Student: The target is SarZ, an HTH-type transcriptional regulator from Pseudomonas: MHTNLIDAFNIFESVNKAMGQWIEEAVASQNLTLMDFRILDSLAQGTALTTEQCSQHLNIISSKIAQSIDKLEKSGFVQRRREKPDRRKVMLQLTDQGLEIYELALGALYGRWQNSLNNVGADVLHITALFAGSDLAPIAKLGKKLLQKIVEHRL

The starting binder is an antibody Fv: VH: EVKLEESGAELVRPGASVTLSCAASGYTSRAQPFHWVKQPPVGGLEWIGTLFPSNGRTAYNQNFKGRATLTADKSSSTAYMELRSLTSEDSAVYYCTRKVLRRSPGGIFESREYWGQGTSVTVSS VL: DIQMTQSPSSLSASLGGKVTITCQSSQDTNGLLGWYQHKPGKGPRLLIHYTYLLQPDIPSRFSGSGSGRDYSFSISNLEPEDTATYYCLQYGINSRTFGAGTKLELK

The two are predicted to dock like this:
Amino acid sequence: MHTNLIDAFNIFESVNKAMGQWIEEAVASQNLTLMDFRILDSLAQGTALTTEQCSQHLNIISSKIAQSIDKLEKSGFVQRRREKPDRRKVMLQLTDQGLEIYELALGALYGRWQNSLNNVGADVLHITALFAGSDLAPIAKLGKKLLQKIVEHRL
Amino acid sequence: EVKLEESGAELVRPGASVTLSCAASGYTSRAQPFHWVKQPPVGGLEWIGTLFPSNGRTAYNQNFKGRATLTADKSSSTAYMELRSLTSEDSAVYYCTRKVLRRSPGGIFESREYWGQGTSVTVSS
Amino acid sequence: DIQMTQSPSSLSASLGGKVTITCQSSQDTNGLLGWYQHKPGKGPRLLIHYTYLLQPDIPSRFSGSGSGRDYSFSISNLEPEDTATYYCLQYGINSRTFGAGTKLELK
């Protein structure tokens, strides 16, 4: 159904915005933006090691990522290194200070978890009910998986 | 096998200084700063200070500011604490501690906290 | 500096029972509070971080809760090995402060 597809898109976009705002509010106590935190997380988990990989992983343009990395480097949280064999390749690495601020940001995020769960869960339950028994049932399964991650405190 | 090995027991006189060491091994990256903690024979645990080996930055508990100096040797992965102008109230066990971001069986990295075995310092006249 | 008021200073409890320890901070800690167990001759052991999250290998009979300035730690189904001193720790960018400790004895 044409209308159901657009409604689903709008619901997912609203859930994404709500989660982004919730995360940004949690990490603001550490003077971090959402983008700062996502970069720190990508480096801590090893899912990105360069500015280009961060841009691709986070789906954010390279100039914005580079600006955030510059600020994080000036704060002492990230350092740039040129590693052999390819000295043109600039690798990103969390400092010990960056790992500590990441830990504190995670703690602040977990501390706000219970207060925000109902808002996200309600939107996900709505999506799940909308698409159960349709050719979009895989989206409903993703919603249930997200709820499970939220409940397990592993997000 | 992350390990923090602290230096041996110290017996010192009032007014002297002591330098304690904490040698880290079993990891190369993704380690957080060192913290030093005092356990007196009577009373509770007390944070002394924090050392960031990456740039030498430190933060101190006000009770130790001016008397404690935290340093690191990056090449040996060793942190040091110098405590000066010792009194009998400085007789205690001193710990170093550090979190390390480790890969869990679930495949994500999560922090784990490691402690040294403690260094006993006795100040007597 | 942030001050931590931990209560009580000592407890005596029976095996299989439950105890609750509290910490109150002088400022909002934003949930950045941990609970430690300390036994003589050993280094402190982190049990709970971020107010309520158990460390790996810590039994679920340990629990934590709280927000803002007021935090609680509980041990249910007390076992002999729980005899120890327990500390809260407020942690953040600019300070780390232990509570005064609570000595737990089982009888």

Where do they meet?

Tutor: Mainly along the target helix running from D96, where acidic D96, E100 and E103 lie among hydrophobic L99, L104 and Y110. The heavy chain covers the acidic end and reaches A44 and Q45; the light chain sits further along. Binder residues carry H: or L:, numbered sequentially along each chain, and target residues have no prefix. All structures and binding effects here are computed, not measured.

Student: Round one changes F to M at position H:52, R to L at H:57, L to T at L:32 and I to V at L:93. H:F52 rests on D96, Q97 and E100, H:R57 grazes Q97, L:L32 meets L104 and G107, and L:I93 meets I101 and L104. What happens to affinity?

Tutor: Predicted affinity falls sharply, so the starting design remains our template. No reliable pose emerges, so contacts cannot explain why.

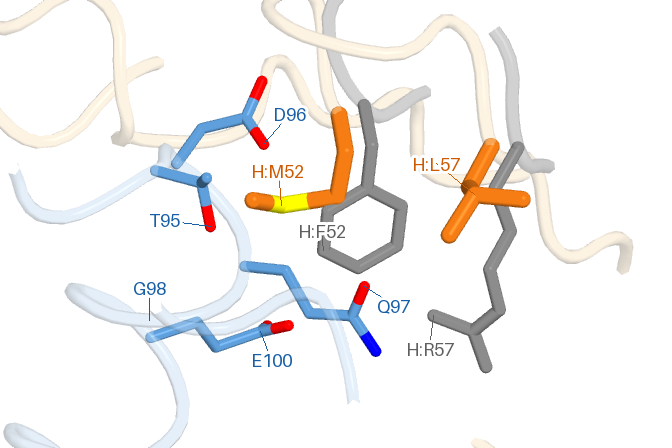
F to M at H:52 and R to L at H:57, overlaid on the earlier pose near D96, Q97 and E100, with old side chains gray, new ones orange and target residues blue. In every panel, a dashed line is a polar contact in that particular model; a bond that most other predictions lack is treated as absent in the text.

Student: Round two changes S to H at position H:54, F to Y at H:109, N to F at L:30 and L to S at L:32. H:S54 hydrogen-bonds to D96, H:F109 holds Q45, L:N30 brushes A26, S29 and A108, and L:L32 meets L104 and G107. How would you classify it?

Tutor: Affinity-reducing, by prediction; the template stays. H:Y109 gains contacts and L:F30 leans on S29, but H:H54 lacks the side-chain bond to D96, L:S32 only skims L104, and H:F52 leaves D96 and E100. Those losses probably dominate.

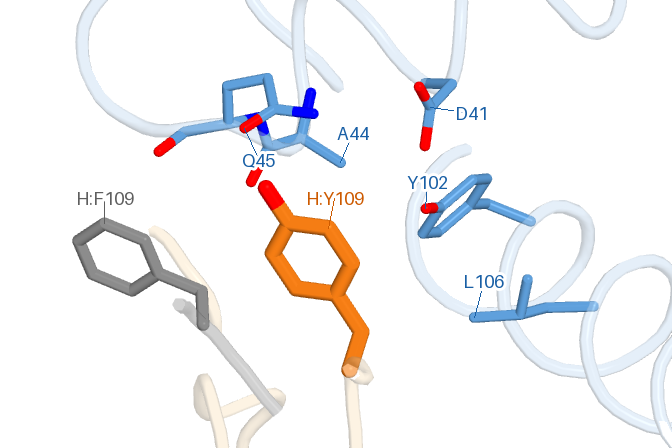
F to Y at H:109 near A44, Q45, Y102 and L106, with the old binder overlaid on the new pose.

Student: Round three changes S to R at position H:111, whose serine hydrogen-bonds to E103. Upgrade or downgrade?

Tutor: A predicted downgrade, and not kept. Arginine forms a salt bridge with E103, but the pose shifts and the first heavy-chain loop loses contacts with A44, D96 and L99. The long side chain may not fit the original arrangement.

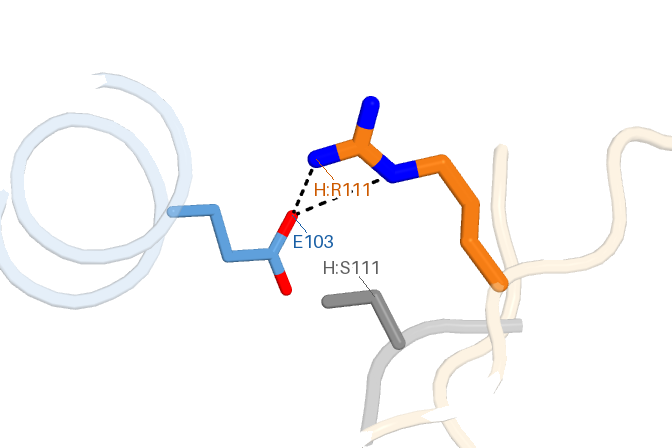
S to R at H:111, beside E103.

Student: Round four changes F to Y at position H:52, L to Y at H:101 and Y to V at L:91. H:F52 covers D96, Q97 and E100, H:L101 touches A44, and L:Y91 touches L104. How does affinity respond?

Tutor: Predicted affinity rises, making this the template. H:Y52 keeps the ring's contacts and adds a hydrogen bond to E100, H:Y101 meets L99 and bonds to E103, and L:V91 still touches L104. Hydroxyls donating to carboxylates plausibly help, though no change is isolated.

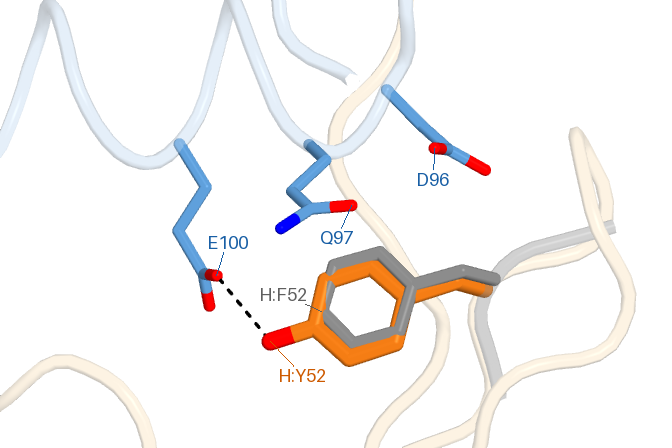
F to Y at H:52, against D96, Q97 and E100.

Student: Round five changes P to G at position H:33, where proline lies against D96 and E100. Which class is this?

Tutor: Affinity-enhancing in the prediction, and carried forward. The glycine backbone hydrogen-bonds to E100, as does H:H35 now. Proline lacks a backbone NH, so glycine probably supplies both a donor and room for the carboxylate.

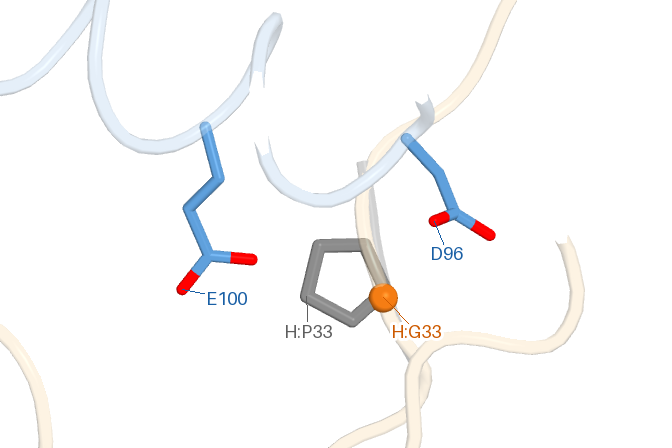
P to G at H:33, near D96 and E100.

Student: Round six changes Y to W at position H:52, G to S at H:107, G to F at L:31 and Y to F at L:50. H:Y52 covers D96, Q97 and E100, H:G107 grazes L106, L:G31 has no lasting contact, and L:Y50 meets E103 and G107. Up or down?

Tutor: A predicted upgrade, and the new template. H:W52 preserves the packing and the E100 bond, while H:S107 remains marginal. L:F31 reaches G111, R112 and N115, and L:F50 trades a bond to E103's backbone for contact with L104. Broader aromatic coverage of the helix may explain the joint gain.

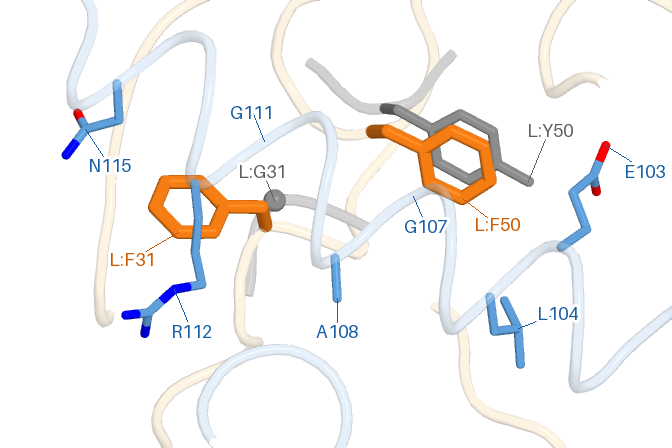
Y to F at L:50 and G to F at L:31, near E103, L104, G107, G111, R112 and N115.

Student: Round seven changes K to S at position H:99, F to L at H:109 and L to Y at L:53. H:K99 salt-bridges E103, H:F109 now has no stable partner, and L:L53 touches Y110. What does affinity do?

Tutor: Predicted affinity holds about steady, so the template stands. The salt bridge disappears, while H:L109 meets L106 and L:Y53 bonds to Y110's backbone. Gains and losses may cancel.

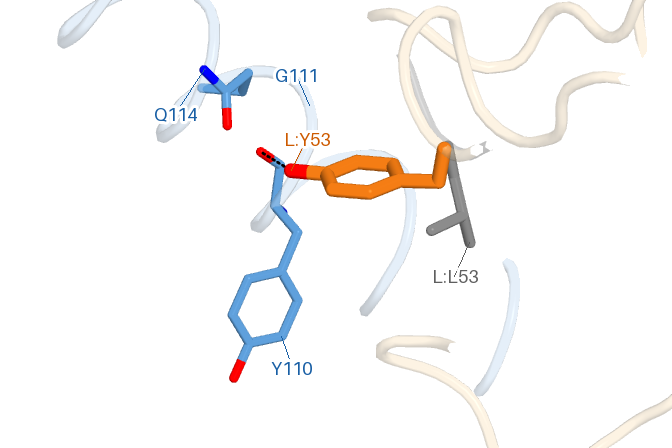
L to Y at L:53, near Y110, G111 and Q114.

Student: Round eight changes only L to T at position L:32, which contacts L104, G107 and A108. Its class?

Tutor: Predicted neutral, and not adopted. Threonine retains only A108, so leucine's wider reach seems dispensable in this template.

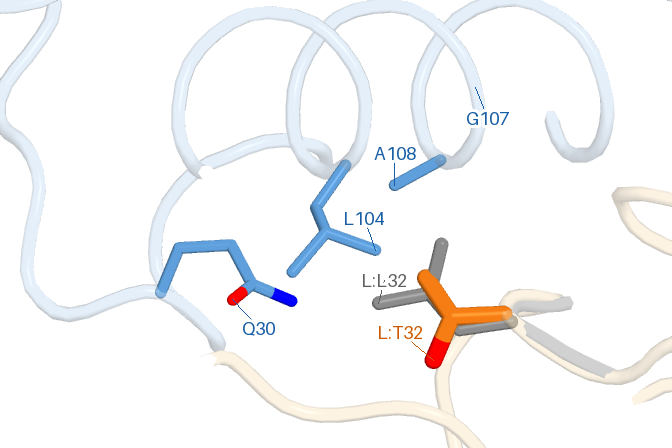
L to T at L:32, near L104, G107 and A108.

Student: Round nine changes N to Q at position H:55, Y to W at H:101 and G to Q at H:106. H:N55 bonds to G76 and Q97, H:Y101 rests on L99, and H:G106's backbone bonds to Q45. Upgrade or downgrade?

Tutor: Neither; a predicted sideways move, leaving the template alone. H:Q55 shifts to T95, H:W101 adds Y102 and E103, and H:Q106 lets go. Extra packing perhaps offsets lost hydrogen bonds.

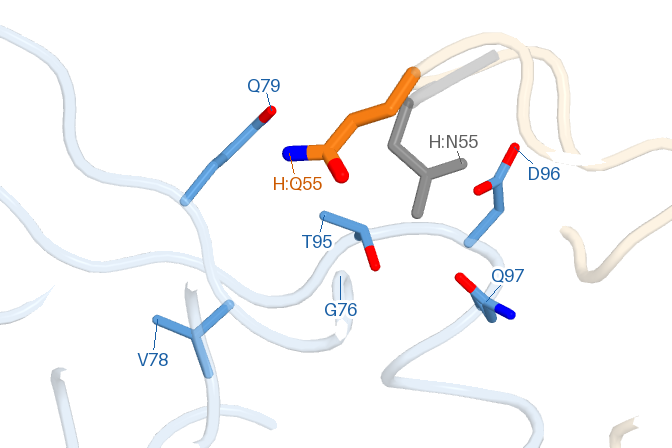
N to Q at H:55, near G76, T95 and Q97.

Student: Round ten changes Y to F at position H:101, the ring on L99. How does affinity move?

Tutor: Predicted affinity hardly moves, and tyrosine stays. Phenylalanine touches L99, Y102, E103 and L106, while H:S54 loses bonds to D96. The tyrosine hydroxyl appears unnecessary here.

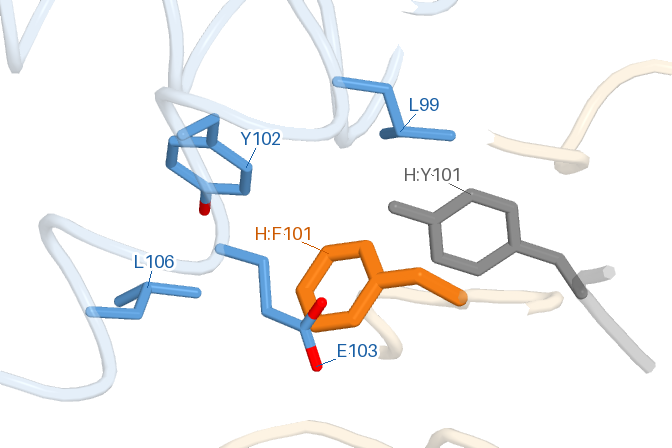
Y to F at H:101, among L99, Y102, E103 and L106.

Student: Round eleven changes R to P at position H:30, S to D at H:54 and I to M at H:108. H:R30 contacts L94 and L99, H:S54 engages Q79, T95 and D96, and H:I108 meets L106 and Y110. How is it classed?

Tutor: Neutral by prediction, and not kept. H:P30 only brushes L99, H:M108 loses Y110, and H:D54 puts negative charge beside D96. Retained backbone bonds at H:54, plus new bonds to A44 elsewhere, may compensate.

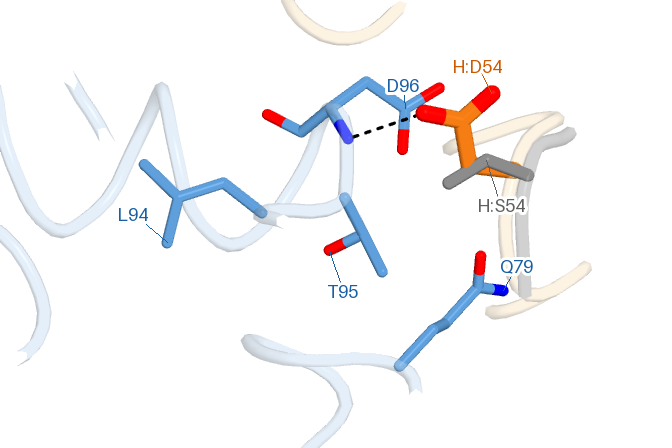
S to D at H:54, near Q79, T95 and D96.

Student: Round twelve changes W to N at position H:52, R to G at H:57 and F to D at L:50. H:W52 covers D96, Q97 and E100, H:R57 engages K74 through G76 and Q97, and L:F50 covers E103, L104 and G107. Better or worse?

Tutor: A large predicted downgrade, so it is discarded. H:N52 scarcely reaches Q97, H:G57 loses contact, and L:D50 keeps only G107. H:G33 and H:H35 also release E100. Removing the rings and bringing an acid near E103 probably hurt, but the changes cannot be separated.

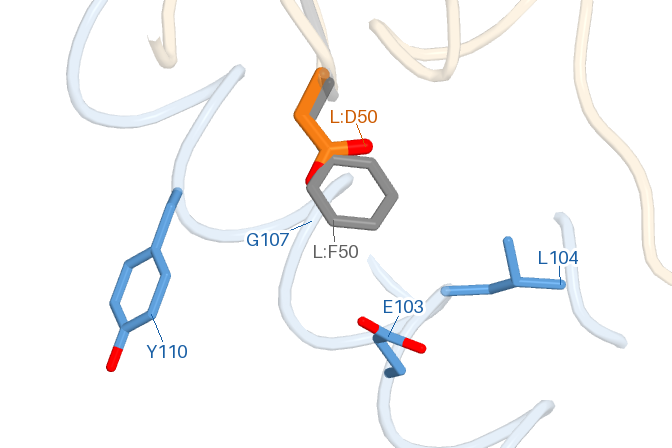
F to D at L:50, near E103, L104 and G107.

Student: Round thirteen changes S to D at position H:104, which just skims A44. What is the effect on affinity?

Tutor: Predicted affinity holds steady, as does the template. Aspartate finds no lasting partner, suggesting a peripheral position.

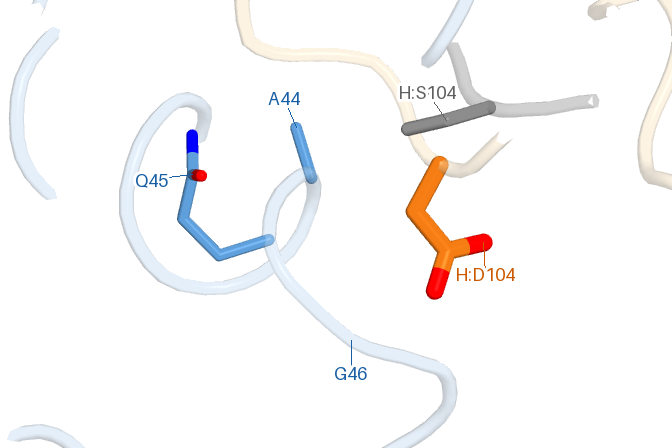
S to D at H:104, near A44 and Q45.

Student: Round fourteen changes Y to S at position H:101, again the residue on L99. Enhancing, reducing or neutral?

Tutor: Predicted neutral, and not adopted. Serine hardly reaches L99, so even the ring seems optional.

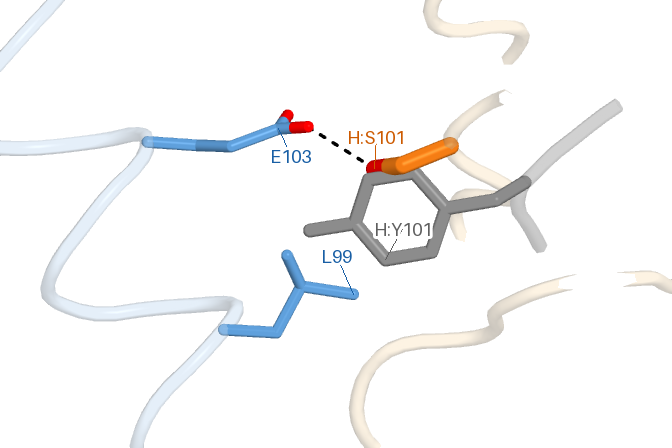
Y to S at H:101, near L99 and E103.

Student: Round fifteen changes Y to V at position H:101, G to L at H:106 and S to F at H:111. These contact L99, Q45 and E103, respectively. Upgrade or downgrade?

Tutor: Neither, in the prediction; the template remains. H:V101 keeps L99, H:L106 merely grazes Q45, and H:F111 lies against L99 and E103, perhaps replacing a hydrogen bond with packing. Bulk alone therefore may not explain arginine's earlier result at H:111.

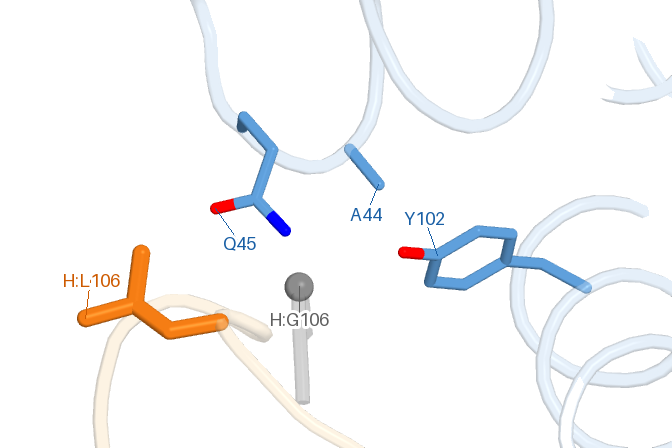
G to L at H:106, near A44, Q45 and Y102.

Student: Round sixteen changes G to R at position H:33, P to E at H:105, F to Y at L:50 and L to I at L:53. H:G33 bonds to E100, H:P105 touches A44 and L99, L:F50 covers E103, L104 and G107, and L:L53 meets Y110. What happens to affinity?

Tutor: Predicted affinity falls steeply, and nothing is kept. H:R33 salt-bridges E100, L:Y50 bonds to E103 and L:I53 retains Y110, but H:E105 disengages, the pose shifts, and H:Q32 loses E100 and E103. Arginine may crowd the space glycine leaves, though the other changes could contribute.

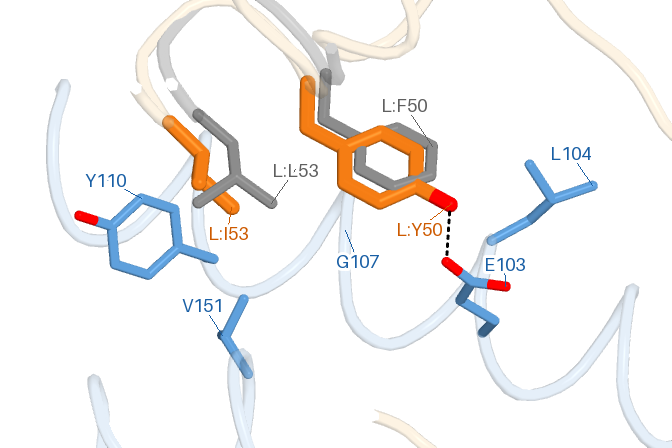
F to Y at L:50 and L to I at L:53, near E103, L104, G107 and Y110.

Student: Which design is best overall?

Tutor: The round six template, predicted to bind far better than the start. It carries H:G33, H:W52, H:Y101, H:S107, L:F31, L:F50 and L:V91.

Its sequence is: VH: EVKLEESGAELVRPGASVTLSCAASGYTSRAQGFHWVKQPPVGGLEWIGTLWPSNGRTAYNQNFKGRATLTADKSSSTAYMELRSLTSEDSAVYYCTRKVYRRSPGSIFESREYWGQGTSVTVSS VL: DIQMTQSPSSLSASLGGKVTITCQSSQDTNFLLGWYQHKPGKGPRLLIHFTYLLQPDIPSRFSGSGSGRDYSFSISNLEPEDTATYYCLQVGINSRTFGAGTKLELK

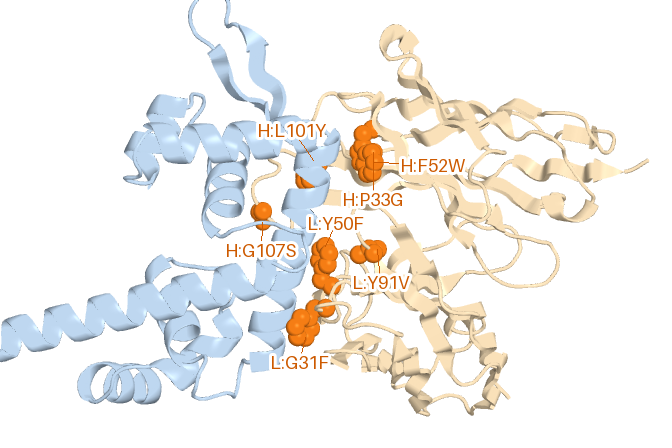
The whole final complex, with the target pale blue, the binder pale orange and side chains differing from the start as orange spheres.

Student: What does this target want from a binder?

Tutor: The predictions favor well-placed hydrogen-bond donors around its acids and aromatic cover along the helix. The clearest single gain is glycine at H:33, whose backbone joins H:H35 in binding E100. Beside it, they favor a ring that can donate a hydrogen bond at H:52, with phenylalanines at L:50 over L104 and L:31 near G111, although that evidence comes from combined changes. H:S54 holds D96, H:R57 reaches the backbone of K74 and S75, and H:K99 pairs with E103, though replacements at H:54 and H:99 are tolerated in combination. H:101, H:104 and L:32 accept the single changes tried.

The predictions disfavor stripping H:52, H:57 and L:50 down to small or acidic residues together. They also disfavor the variants with arginine at H:33 or H:111, where a new salt bridge comes with a shifted pose and lost contacts nearby.